Minibinder design against triosephosphate isomerase

The target is triosephosphate isomerase from Thermoprotei.

Target sequence: MRIPVLVINFKTYRTSYGQSGLSIAKSAEKVALETGLNIVIAPPLLETSFIVKNVGIDVYAQHAEPLYYGAYTGHTPIEALRDIGVRGVIVNHSENQIDLKSIIRISEIARSMGLGVIACSDSTGLAEIIAKHAMPDAIALEPPELIGSGIAVSKARPEIIIEGVKAVKQVSKHMLQNTERVSRDIAVLAGAGISSREDVARAIELGAEGVLVASAIMLSKSPESVIMDFAQSMLKAWDERRGSGVKRA

Starting binder: MEEVLEELRLHGIPLSDEDEKRIRDFLRETSPIFFKNFTPEEIAKVVADYFFPDSEFGPLFRFLVR

All structures and effects on binding reported here come from computation, not experiment.

Step 1. The binder replacements S31->P and L64->V are together predicted to be beneficial. In a binder loop, S31 gives up a hydrogen bond to target Q97, and the proline rests against target L126. L64 only grazes target E108, and valine keeps no lasting contact. The nonpolar ring may suit the leucine and stiffen the loop, but neither replacement is tested alone. This design becomes the incumbent.

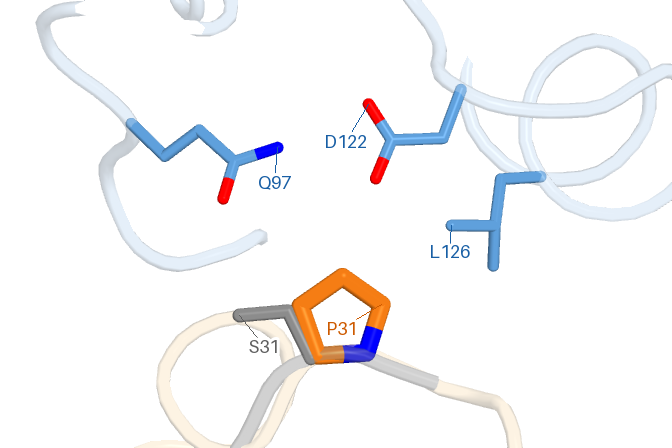
S31->P beside target Q97, D122 and L126, with the old side chain gray, the new one orange and target residues blue. Throughout, dashed lines are the polar contacts of just the one model drawn; the text follows the consensus of the predictions, so the two can differ.

Step 2. D49->Y, in binder helix 3, is predicted to be deleterious. The aspartate forms a salt bridge with target K132. Tyrosine lies against target K132 and H133 and has a backbone hydrogen bond with K132, while binder L60 gains one with H133. These additions apparently do not repay the lost charge pair. The incumbent stays.

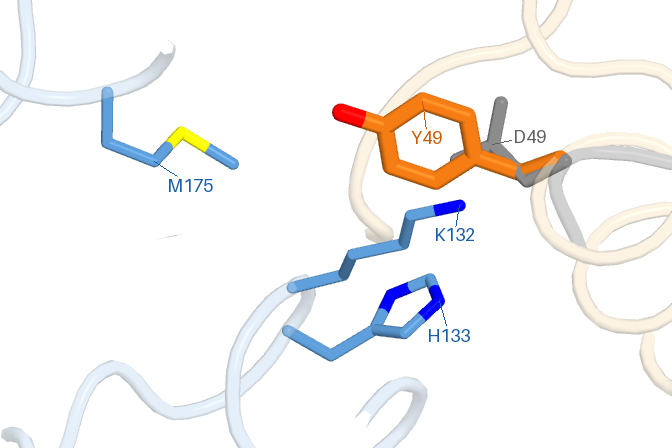
D49->Y with target K132, H133 and M175.

Step 3. For R66->D, the prediction is neutral. Neither side chain at the binder's C-terminus holds a contact with the target, which probably explains why reversing the charge matters so little. R66 is retained.

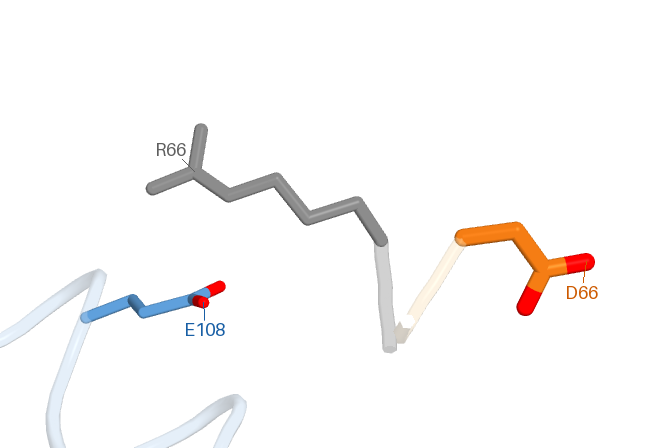
R66->D with target E108.

Step 4. K36->M is predicted to be neutral. Lysine and methionine both just brush target D99 from a binder loop, so the positive charge seems to contribute little. Binder F63 picks up contact with target K101 without evident benefit. The incumbent is unchanged.

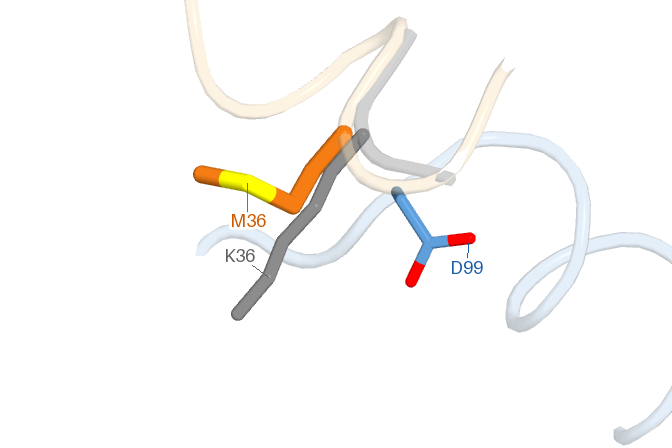
K36->M with target D99.

Step 5. Combining F34->Y, N37->H, E42->N and D49->E is predicted to be strongly deleterious. The variant cannot be placed reliably on the target, so only the old contacts are known. Binder F34 nestles among target L100, L126, I129 and I130, with a backbone-to-backbone hydrogen bond to L100. Binder N37 has a backbone hydrogen bond with target K101, and binder E42 and D49 pair with target K101 and K132. A hydroxyl in the hydrophobic patch and the missing charge at 42 are plausible causes, but cannot be separated. The variant is dropped.

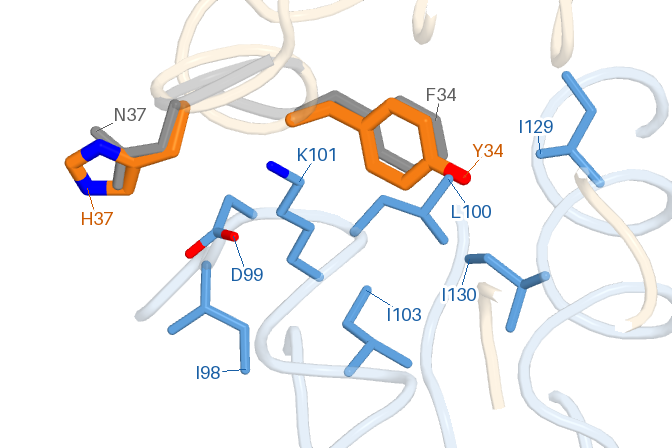
F34->Y and N37->H, laid onto the earlier design's pose, with target residues including L100, K101, I129 and I130.

Step 6. The set F34->Y, K36->L, F38->R and D49->T is also predicted to be highly deleterious. Again no dependable binding mode emerges. In the incumbent, loop residue F38 covers target L100 and K101; arginine would bring a positive charge near that lysine. Threonine cannot keep the salt bridge to target K132. F34->Y is shared with step 5, making it a suspect without proving it responsible. The incumbent stands.

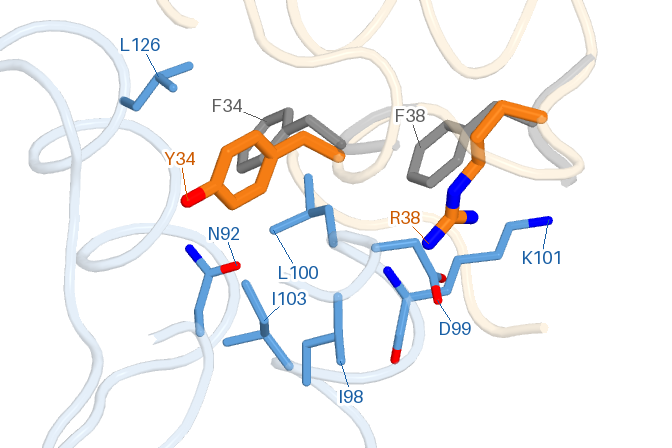
F34->Y and F38->R, laid onto the earlier design's pose, with target residues including I98, L100, K101 and L126.

Step 7. H11->N with F38->V has a deleterious predicted effect. Position 11, in binder helix 1, stays off the target either way. At 38, valine still touches target K101 but no longer reaches L100. The short, branched side chain is the likelier cause, though this pair does not isolate it. Neither replacement is kept.

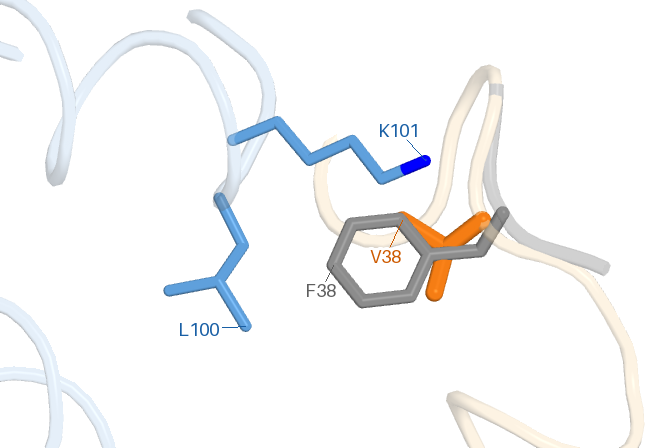
F38->V with target L100 and K101.

Step 8. E42->R, in binder helix 3, is predicted to be severely deleterious. The salt bridge to target K101 disappears, and arginine finds no stable partner. Binder N37 also loses its backbone hydrogen bond with K101, while binder F26 adds contact with target G125. The glutamate probably holds the lysine in place for the neighboring loop, whereas a positive charge would repel it. E42 remains.

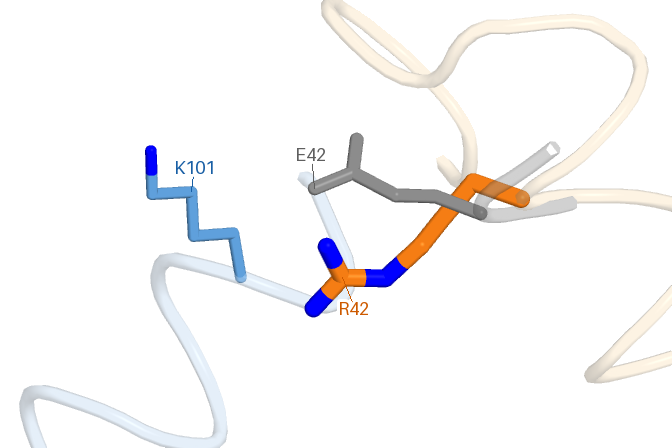
E42->R with target K101.

Step 9. K45->M, also in helix 3, is predicted to be beneficial. Neither residue engages the target, but F61 in binder helix 4 now settles against target L100 and I104. The effect seems indirect, perhaps through altered packing between the binder's helices; the contacts do not reveal how. This variant is the new incumbent.

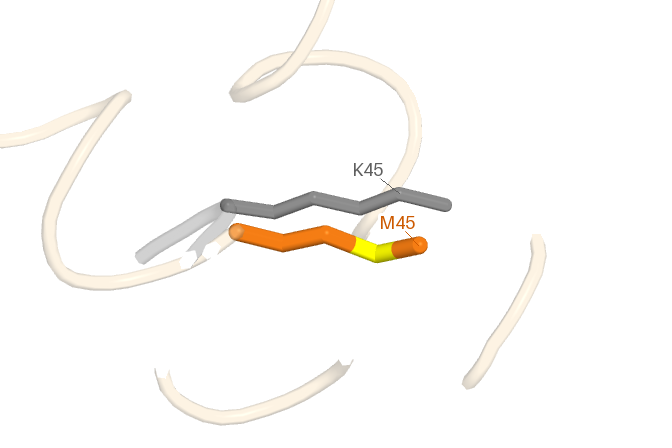
K45->M, with no target residue close enough to be drawn.

Step 10. On its own, F38->V is predicted to be deleterious. As in step 7, contact with target K101 survives and contact with L100 goes. With no other replacement involved, the cost belongs to the valine, which may be too short to cover this surface or poorly suited to the loop's shape. The incumbent is kept.

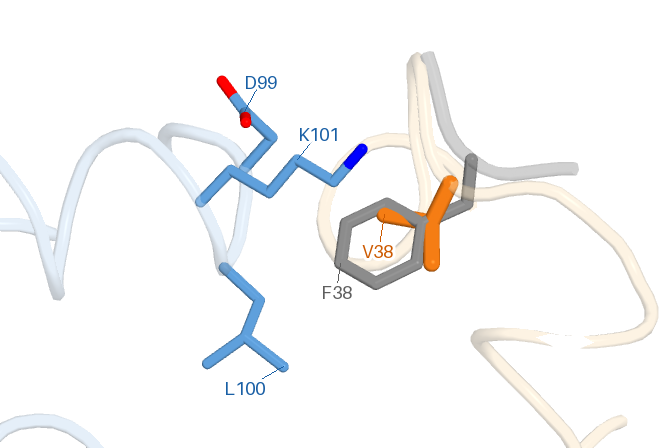
F38->V with target D99, L100 and K101.

Step 11. Together, D25->K, I33->V, F38->M and P40->D are predicted to be beneficial. Binder positions 25 and 40, in helices 2 and 3, remain out of contact. In the loop, V33 preserves the isoleucine's packing against target Q97 and I98. M38 touches only target K101, as valine does, so reaching L100 from here is not essential. Methionine's longer, flexible chain may fit better than valine, but the contacts do not explain the gain, and no single replacement can be credited. All four enter the incumbent.

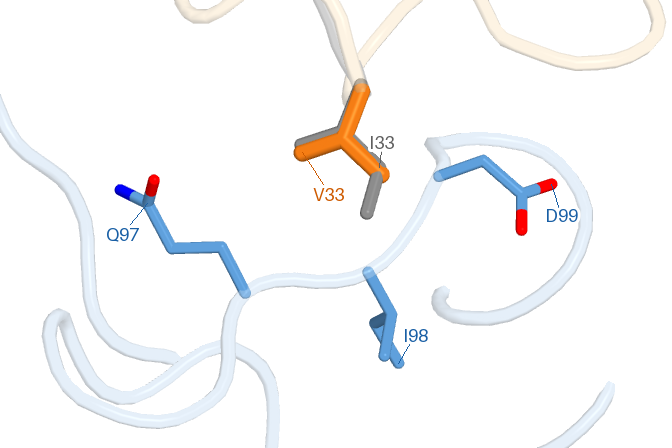
I33->V with target Q97, I98 and D99.

Step 12. The prediction for V33->T, T39->S, E41->K and V64->L is deleterious. T33 only skims target Q97, I98 and D99, suggesting that a hydroxyl serves less well here than valine's methyl group. Binder positions 39 and 41 make no lasting contact, and 64 loses a faint one with target K101. Binder D49 gains a backbone hydrogen bond with target K132, but binder R62 now approaches that same lysine, possibly adding repulsion. The cause is unresolved, and the incumbent holds.

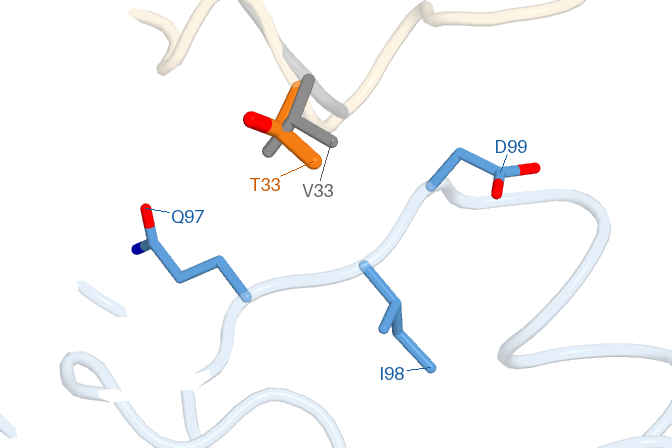
V33->T with target Q97, I98 and D99.

Step 13. V33->A, E42->A, V46->Q and F61->H are jointly predicted to be strongly deleterious. The modelled complex is too uncertain to assign new contacts. Alanine removes the charge that pairs with target K101 and shortens the side chain facing target Q97 and I98. Polar groups replace binder V46, which meets target L100 and I129, and binder F61, which meets target L100, I104 and H133. Any of these losses could contribute. The set is discarded.

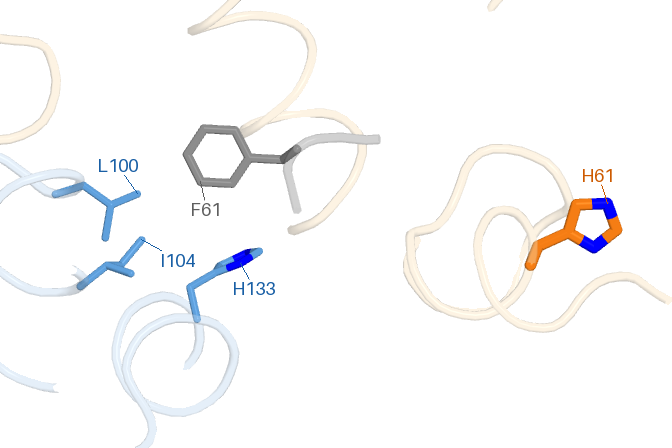
F61->H, laid onto the earlier design's pose, with target L100, I104 and H133.

Step 14. L60->R, in binder helix 4, is predicted to be neutral. The leucine has no persistent target contact in the incumbent, and arginine makes none, which likely explains the tolerance. L60 stays.

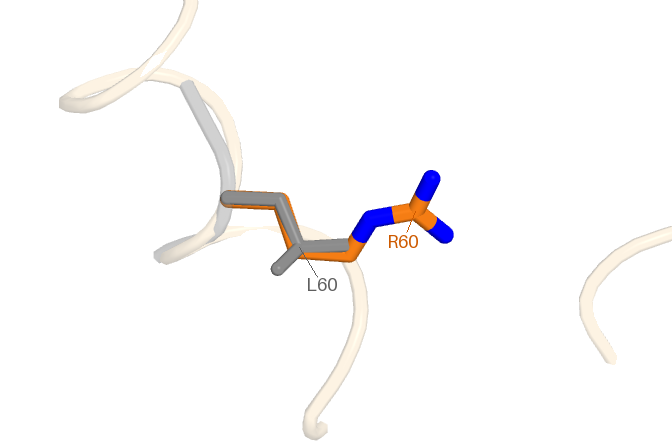
L60->R, with no target residue near enough to be drawn.

Step 15. A large deleterious effect is predicted for M38->F, E42->M, V46->I and F61->I. Binder F38 regains target L100, I46 adds target H133, and R66 forms a salt bridge with target E108. However, I61 leaves target L100 and I104 and hardly reaches H133, and binder T30 loses target L126. M42 cannot pair with target K101, and the hydrogen bond between binder N37 and K101 vanishes too. That echoes step 8 and points toward the missing glutamate, although position 61 may share the blame. The incumbent remains.

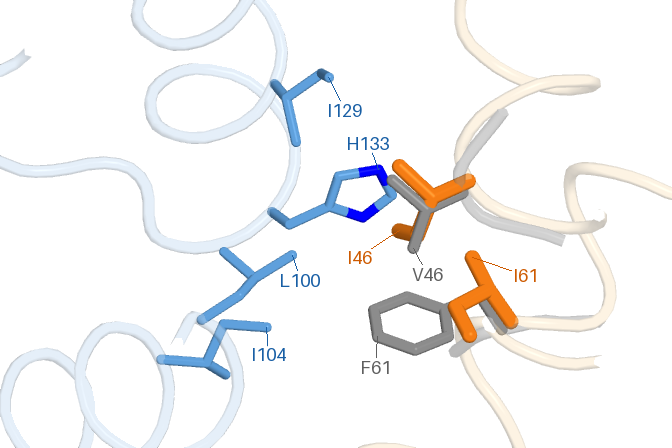
V46->I and F61->I with target L100, I104, I129 and H133.

The best design is that of step 11, carrying D25->K, S31->P, I33->V, F38->M, P40->D, K45->M and L64->V. It is predicted to be far better than the start, with a confidently modelled interface.

Final binder: MEEVLEELRLHGIPLSDEDEKRIRKFLRETPPVFFKNMTDEEIAMVVADYFFPDSEFGPLFRFVVR

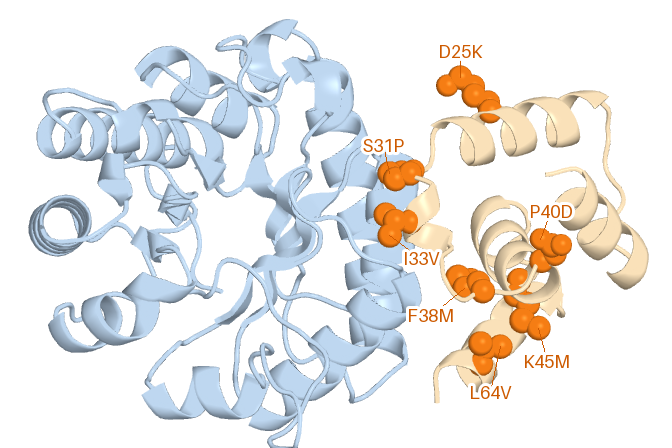
The final complex, with the target pale blue, the binder pale orange and side chains that differ from the start as orange spheres.

For this target, the predictions favor a hydrophobic center flanked by two acidic residues. Binder F34, F26, V46 and F61 cover the patch formed by target L100, I104, L126, I129 and I130, with binder T30, Y50 and V65 around it. Of these, only 34, 46 and 61 are varied, always in combinations, so the preference for aromatic rings without polar groups at 34 and 61 and a nonpolar side chain at 46 is tentative.

The clearest predicted need is glutamate at binder 42, opposite target K101, followed by aspartate at 49, opposite target K132. In the binder loop, the favored designs keep P31 and N37, valine or isoleucine at 33 against target Q97 and I98, and phenylalanine or methionine at 38. Methionine is favored over lysine at 45, apparently indirectly, while 36, 60 and 66 tolerate the replacements tried. The predictions argue against valine at 38, a positive charge at 42, and trading either salt bridge for extra packing.